# Single-residue changes in a minibinder against bacteriophage protein gp37

Target, bacteriophage protein gp37 from Eubacteriales: MLESINIRPYLAQYHDCIEEVTCGGESGEEARICDYAWILNTMMQCVEYNVSFHFKQTGAKFKRGNRIYQIDRKDQLTQAMKAGIDFRAVEK

Starting minibinder, 84 residues: NPFSREQRIILVMVYDVALYLWSNGASEKTIREINRIAEEVKKNPNASLEEAAERVEEVAAKEFPPEVVEEVKRIAEKYKRELQ

Co-folded model of the target and the binder:
């Protein structure tokens, strides 16, 4: 399972240099589970530092709450796009 | 940091709602409406969590039955408590 990663120290130091953080689940048979809570937490860190965030793809296994969804390769990009978690930084 | 504490909490709430509705099969139109709320919040330093919560609940009610709307309300209540 992909777990929450605290990127705040990097954002605090480098937010002026970082144009975008891109996140997504892993493809393939051995893909780790991508948890929506991890996606949301990472996005929240980007919002805090006004850094753009892009949820690129769900991966093959996507978790919300207690449910795990198996998502076919053809749908992994479009389902992430439909989820709409895509924060655009505002101009400074 | 260009956002007030309340703006940040509202943005996270709006995206939490978007993800929940998506997991329940929300149309692209519904997700676009939720994202538009997020864009307006970014531009409004005086955005209100209560007002944003009402707006996402209204969007959900257009496509979803009451049990889904009630869960959107519970999500919003979580963030209202966090703001306190």
């Amino acid at each position: 399972m992909l777990e929450s990663i605290n990127i705040r120290p990097y954002l605090a130091q480098y937010h002026d240099c970082i144009e975008e953080v891109t996140c997504g689940g892993e493809s393939g048979e051995e893909a780790r589970i991508c948890d929506y809570a991890w996606i949301l937490n990472t996005m929240m860190q980007c919002v805090e530092y006004n850094v753009s965030f892009h949820f690129k793809q769900t991966g093959a296994k996507f978790k919300r709450g207690n449910r795990i969804y198996q998502i076919d390769r053809k749908d992994q990009l479009t389902q992430a796009m439909k989820a709409g978690i895509d924060f655009r930084a505002v101009e400074k | 940091n260009p956002f007030s504490r309340e703006q940040r909490i509202i943005l996270v709430m709006v995206y939490d709602v978007a993800l929940y509705l998506w997991s329940n099969g929300a149309s692209e139109k519904t997700i676009r409406e939720i994202n538009r709320i997020a864009e307006e919040v970014k531009k409004n330093p005086n955005a209100s969590l209560e007002e944003a919560a009402e707006r996402v609940e209204e969007v959900a009610a257009k496509e979803f039955p009451p049990e889904v709307v009630e869960e959107v309300k519970r999500i919003a209540e979580k963030y209202k408590r966090e703001l306190q």

The site combines a helical face of the target (Y36, L40, M43, M44, V47) with strand residues (F62, R64, I85, F87) and nearby loops. The binder's first helix lies across this largely hydrophobic surface, and its second helix runs beside target residues K82 to V90.

Each mutant is compared with the parent sequence, the best design up to that point. All structures, and all gains, losses and neutral effects, are computational estimates rather than measurements.

## 1. L19F

L19, in the binder's first helix, rests against target Y36, F62 and I85. The change to phenylalanine is computed to be unfavorable. The mutant cannot be placed reliably on the target, possibly because a rigid ring fits poorly where leucine sits.

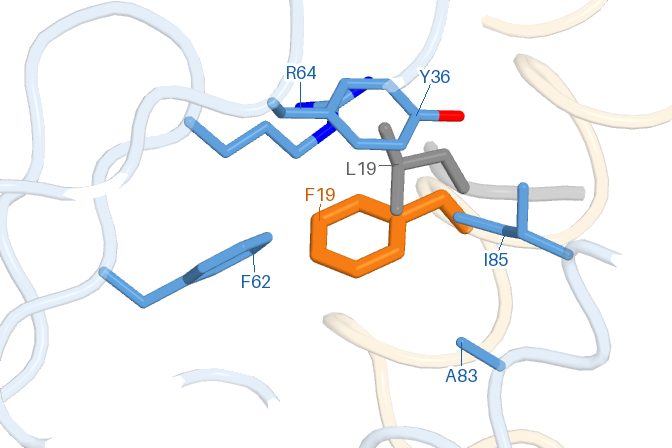
L19F near target Y36, F62 and I85, with the old side chain gray, the new one orange and target residues blue. Each close-up shows one of several predicted models, with close polar atoms joined by dashes; the text follows the consensus of the predictions, so the two can differ.

## 2. L19K

Lysine replaces the same leucine among target Y36, F62 and I85. By the model, this mutant is less likely to bind. Its position is uncertain, and the probable cost is burying a charge among hydrophobic side chains.

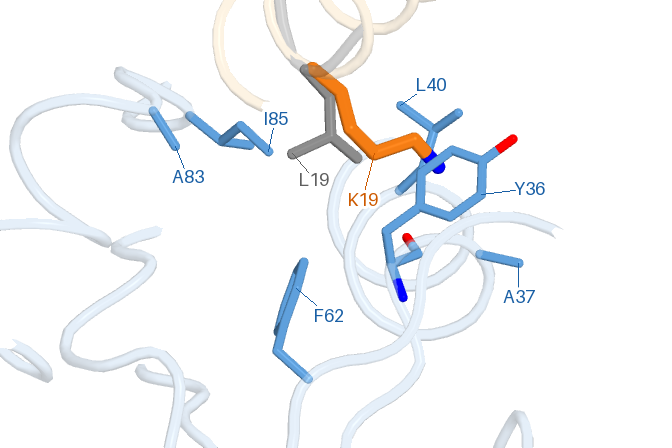
L19K laid onto the parent's pose, near target Y36, L40, F62 and I85.

## 3. L11A

Binder L11, also in the first helix, touches target V47. Shortening it to alanine is computed to be unfavorable. No dependable binding mode emerges, which suggests that a methyl group is too small to cover V47.

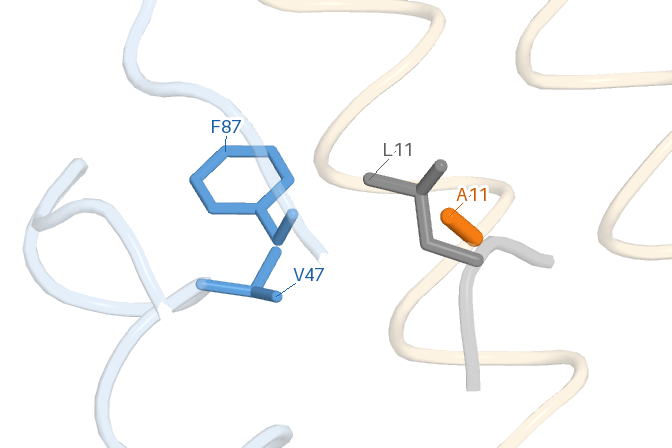
L11A with target V47 and F87.

## 4. E28N

E28, in the binder's second helix, lies against target K82. The asparagine mutant is less likely to bind, by the model, and its placement is unresolved. Removing a negative charge beside the lysine may be responsible, although the parent shows no salt bridge there.

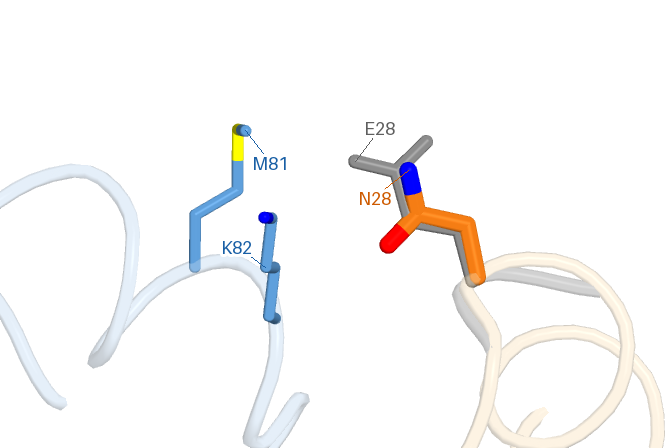
E28N laid onto the parent's pose, near target M81 and K82.

## 5. V12L

Binder V12 meets M44 on the target's helical face. Leucine here is computed to be unfavorable. The model settles on no clear complex, and the contacts do not explain why so conservative a change is costly.

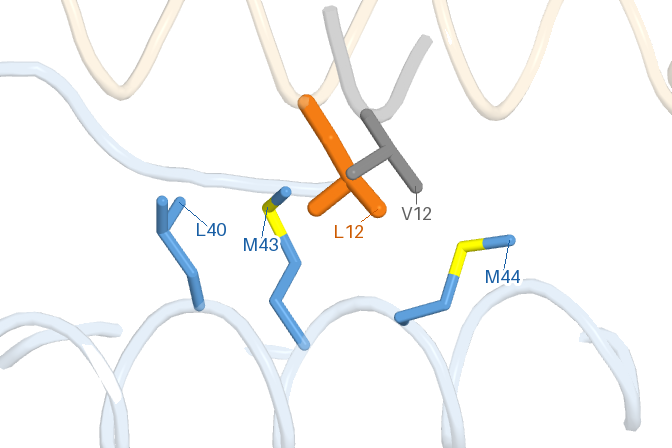
V12L with target L40, M43 and M44.

## 6. L11F

Phenylalanine replaces the binder leucine that covers target V47. The computed effect is neutral, and L11 stays. The ring keeps the V47 contact and also reaches target F87. Together with L11A, this suggests that the position needs hydrophobic bulk but gains little beyond leucine.

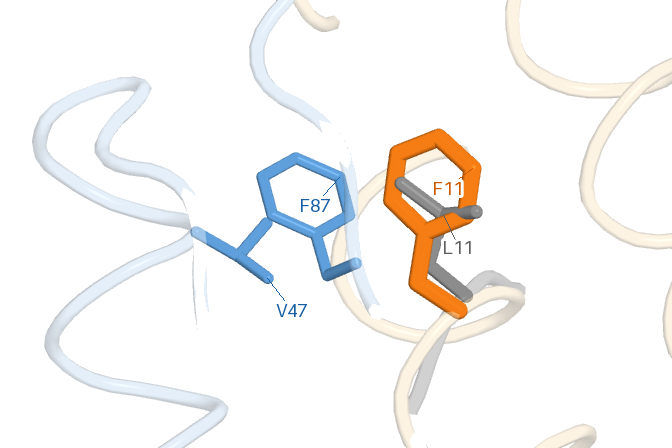
L11F with target V47 and F87.

## 7. S23T

S23, near the end of the binder's first helix, touches target R64. Threonine is computed to be strongly favorable, and this mutant becomes the parent sequence.

T23 sits against target Y36, F62 and Y69, so its added methyl group probably helps fill an aromatic pocket. The rest of the helix adjusts as well: binder Y15 trades target M43 for V47, A18 reaches I85, and L19 reaches I39. The gain may therefore reflect better seating of the whole helix.

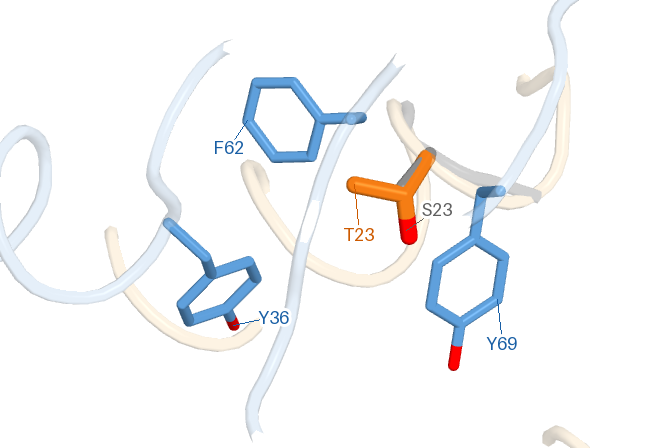
S23T with target Y36, F62 and Y69, the old binder laid onto the new pose.

## 8. N35Q

N35, in the binder's second helix, hydrogen-bonds to the backbone of target G84 and D86. With glutamine, the design is much less likely to bind, by the model.

Q35 keeps the G84 bond but loses the one to D86. In the first helix, L11 and Y15 leave target V47 and A18 leaves I85, while F3, V12 and Y15 pick up V47, L40 and M43, respectively. The longer amide appears to mismatch the backbone spacing and shift the binder.

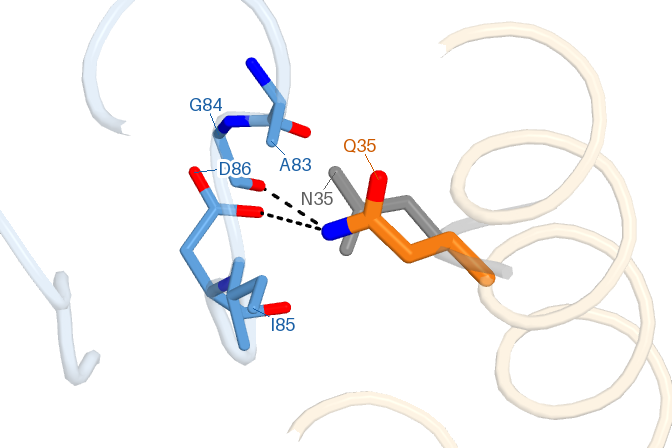
N35Q beside target G84, I85 and D86.

## 9. E28D

In the current parent sequence, binder E28 touches target A83. Aspartate makes no appreciable computed difference and is not kept. D28 contacts target K82 and A83 and hydrogen-bonds to the A83 backbone. Given the earlier E28N result, charge may matter more than length here, though the parents differ.

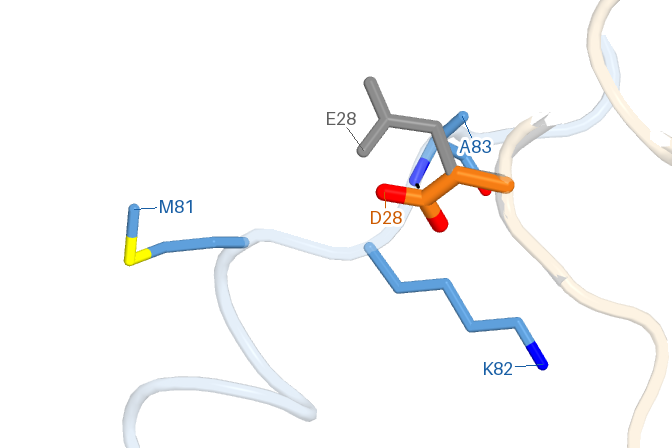
E28D with target K82 and A83.

## 10. D16L

Binder D16, midway along the first helix, hydrogen-bonds to target Y36 through both side chain and backbone, and touches L40. Leucine is computed to be strongly unfavorable, leaving no reliable docked arrangement. It cannot replace the side-chain hydrogen bond, which probably helps hold the helix against Y36.

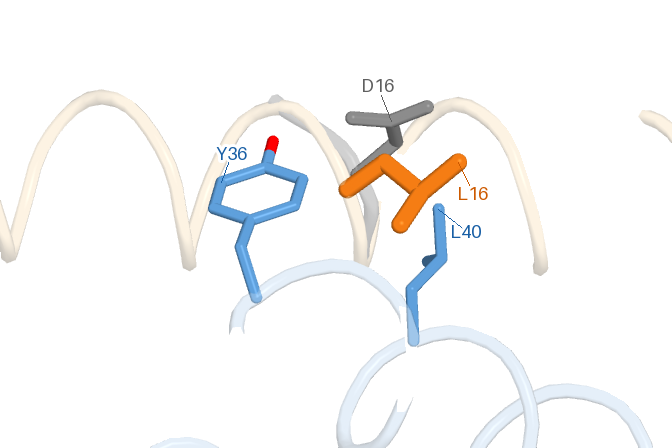
D16L laid onto the parent's pose, near target Y36 and L40.

## 11. L19F

This change now falls on the T23 parent, where binder L19 is surrounded by target Y36, I39, L40, F55 and F62. By the model, the mutant is far less likely to bind, and it cannot be positioned with confidence. All results at this position are consistent with a snug pocket suited to an aliphatic side chain.

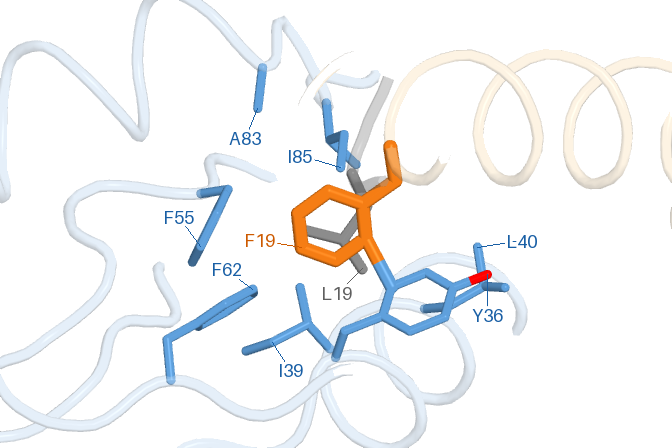
L19F among target Y36, I39, L40, F55 and F62.

## 12. A18K

A18, in the binder's first helix, lies against target I85. Lysine is computed to be highly unfavorable. The binding geometry becomes uncertain, probably because a long, charged side chain has no room at this close hydrophobic contact.

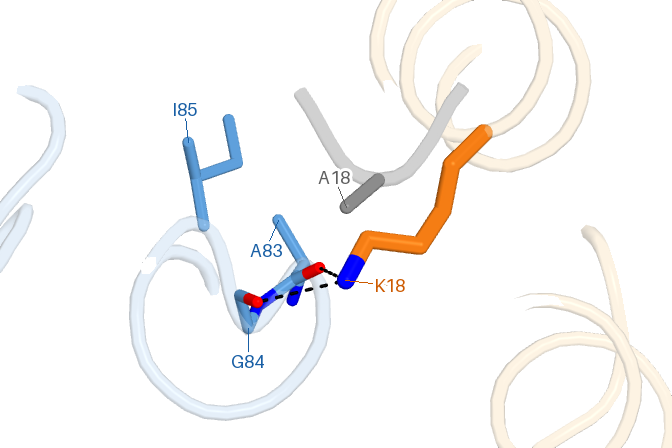
A18K with target A83, G84 and I85.

## 13. N24A

Binder N24, at the end of the first helix, only grazes target Y69. The alanine mutant is less likely to bind, by the model. A24 makes no consistent contact with the target, but so marginal a loss does not readily explain the result.

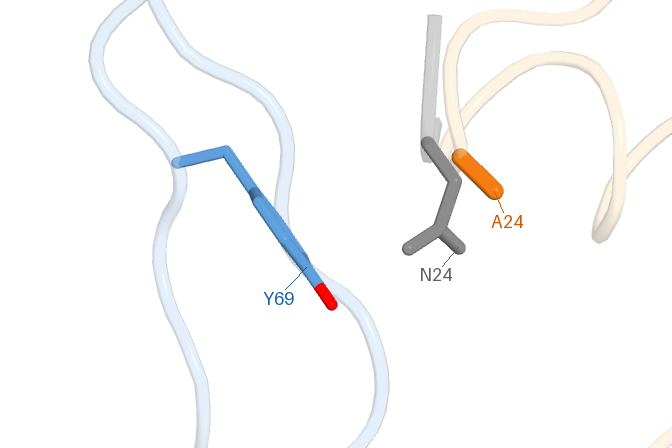
N24A with target Y69.

## 14. V12W

Tryptophan replaces the binder valine that touches target M44. The change is computed to be favorable and enters the parent sequence.

W12 lies across target M44 and V47 and hydrogen-bonds to the M44 backbone. Nearby, binder F3 gains contact with V47, and R8 moves from V47 to E48. Because leucine was unfavorable in the starting design, the benefit may come from the indole's flat shape and hydrogen-bond donor rather than size alone.

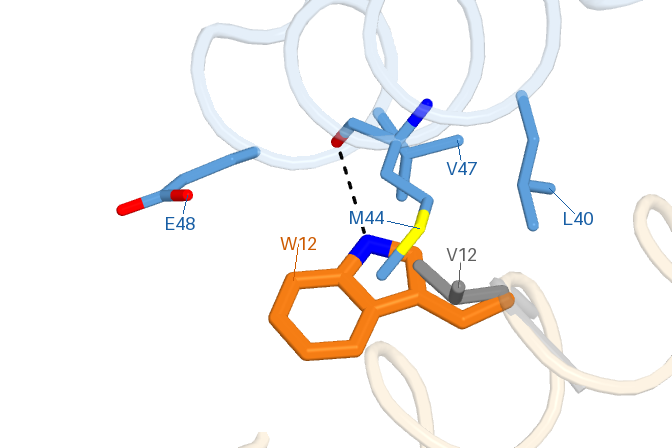
V12W with target L40, M44, V47 and E48.

## 15. T23I

Binder T23 sits among target Y36, F62 and Y69. Isoleucine makes the design more likely to bind, by the model, and is carried forward. I23 keeps these neighbors and adds target R64. The progression from serine through threonine to isoleucine suggests that this pocket rewards branched, nonpolar bulk and does not need a hydroxyl.

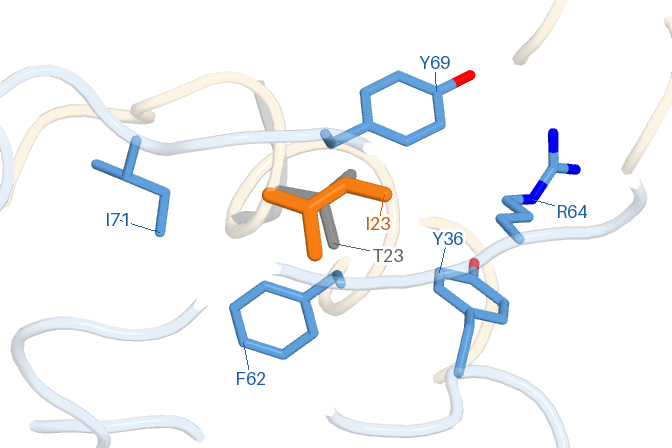
T23I with target Y36, F62, R64 and Y69.

## 16. I31L

I31, in the binder's second helix, rests on target I85. The computed outcome for leucine is essentially unchanged, so isoleucine remains. L31 only brushes target A83, G84 and I85, while binder W22 loses G84 and gains a hydrogen bond to the Q57 backbone. These small shifts may offset each other.

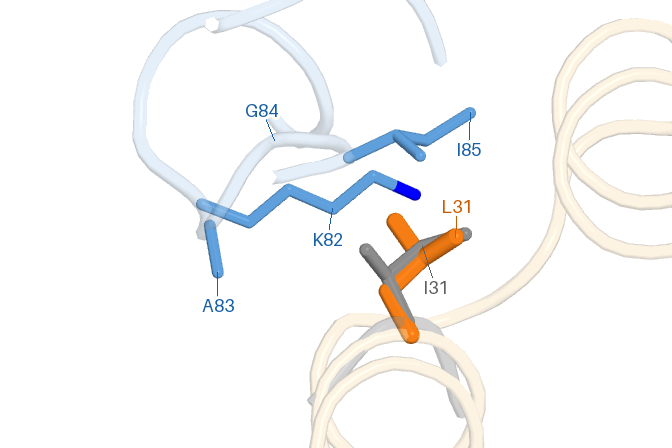
I31L with target A83, G84 and I85.

## 17. A26L

A26, in the loop after the binder's first helix, hydrogen-bonds through its backbone to target K82. Leucine is computed to be neutral and is not adopted. L26 has no lasting target contact, binder W22 loses its interactions with target Q79, and I31 gains G84. The loop contact therefore seems dispensable.

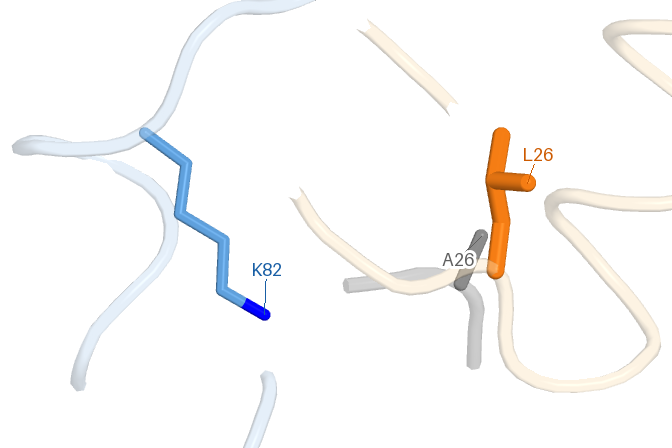
A26L with target K82.

## 18. W12V

Binder W12 covers target M44 and V47 and bonds to the M44 backbone. Restoring valine, now alongside I23, leaves the design about as likely to bind, by the model, and W12 is retained.

V12 touches only M44, and binder R8 loses target E48. The earlier advantage of tryptophan is thus uncertain, and may matter less once I23 secures the other end of the helix.

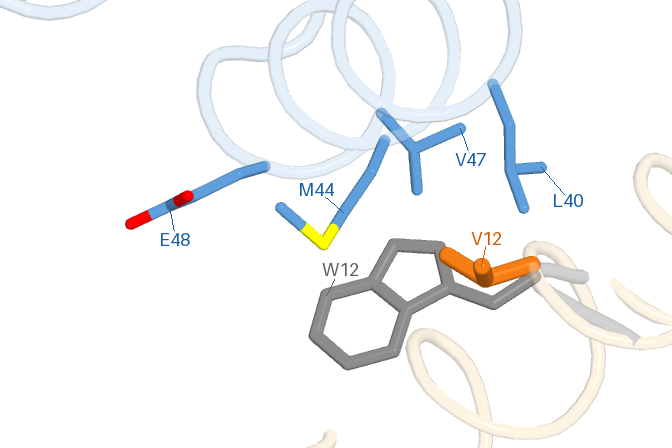
W12V with target L40, M44, V47 and E48.

## 19. K42E

K42, in the binder's second helix, lies against target F87 and hydrogen-bonds to the R88 backbone. Reversing its charge is computed to be strongly unfavorable.

E42 still touches F87 but loses the hydrogen bond, presumably because a carboxylate cannot donate to a backbone carbonyl. Binder R8 and L11 also lose target E48 and V47, and W12 loses its bond to M44. New contacts from W12 to L40 and from I31 to A83 apparently do not compensate.

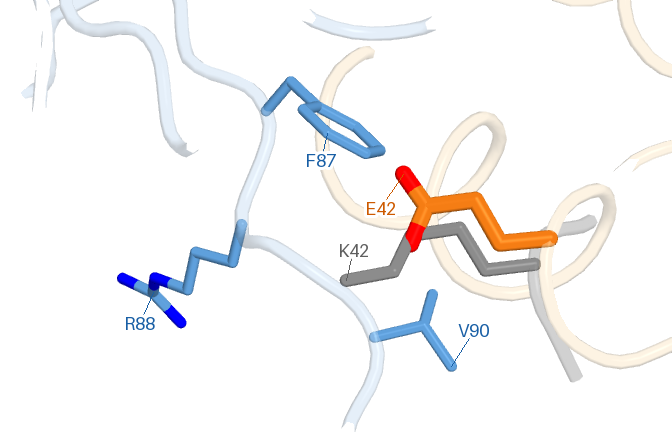
K42E with target F87, R88 and V90.

## Final design and what the predictions favor

The best design carries V12W+S23I. By the model, it is far more likely to bind than the starting design, and its interface is predicted with confidence.

Final sequence: NPFSREQRIILWMVYDVALYLWINGASEKTIREINRIAEEVKKNPNASLEEAAERVEEVAAKEFPPEVVEEVKRIAEKYKRELQ

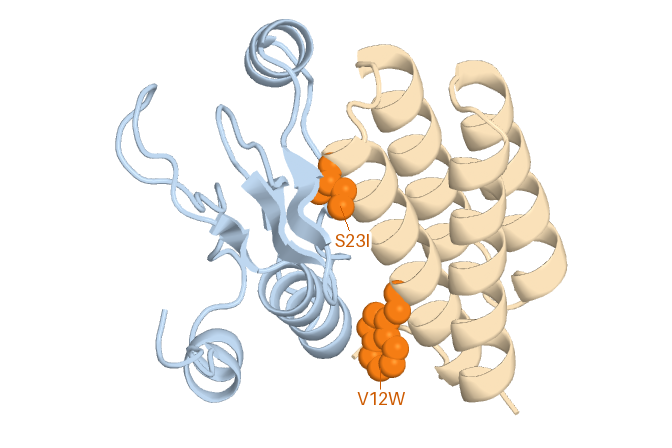
The final complex, with the target pale blue, the binder pale orange and the side chains that differ from the start as orange spheres.

The predictions favor a binder helix with closely fitted hydrophobic side chains. The clearest gains come from a branched, nonpolar residue at binder position 23, against target Y36, F62, R64 and Y69. Leucine suits position 19, alanine suits position 18 beside target I85, and either leucine or phenylalanine at position 11 covers target V47. Tryptophan at position 12 helps in one context, but valine does as well alongside I23. Binder F3, Y15, Y20 and W22 also line the interface, though their importance is untested.

The favored polar residues are binder D16 for target Y36, N35 for the backbone of G84 and D86, and K42 for the backbone of R88. An acidic residue at position 28 and asparagine at 24 are also preferred, for less certain reasons, while positions 26 and 31 tolerate leucine.

The predictions disfavor lysine at binder position 18 or 19, phenylalanine at 19, alanine at 11 and leucine at 12. They also weigh heavily against making D16 hydrophobic, lengthening N35 or reversing the charge of K42.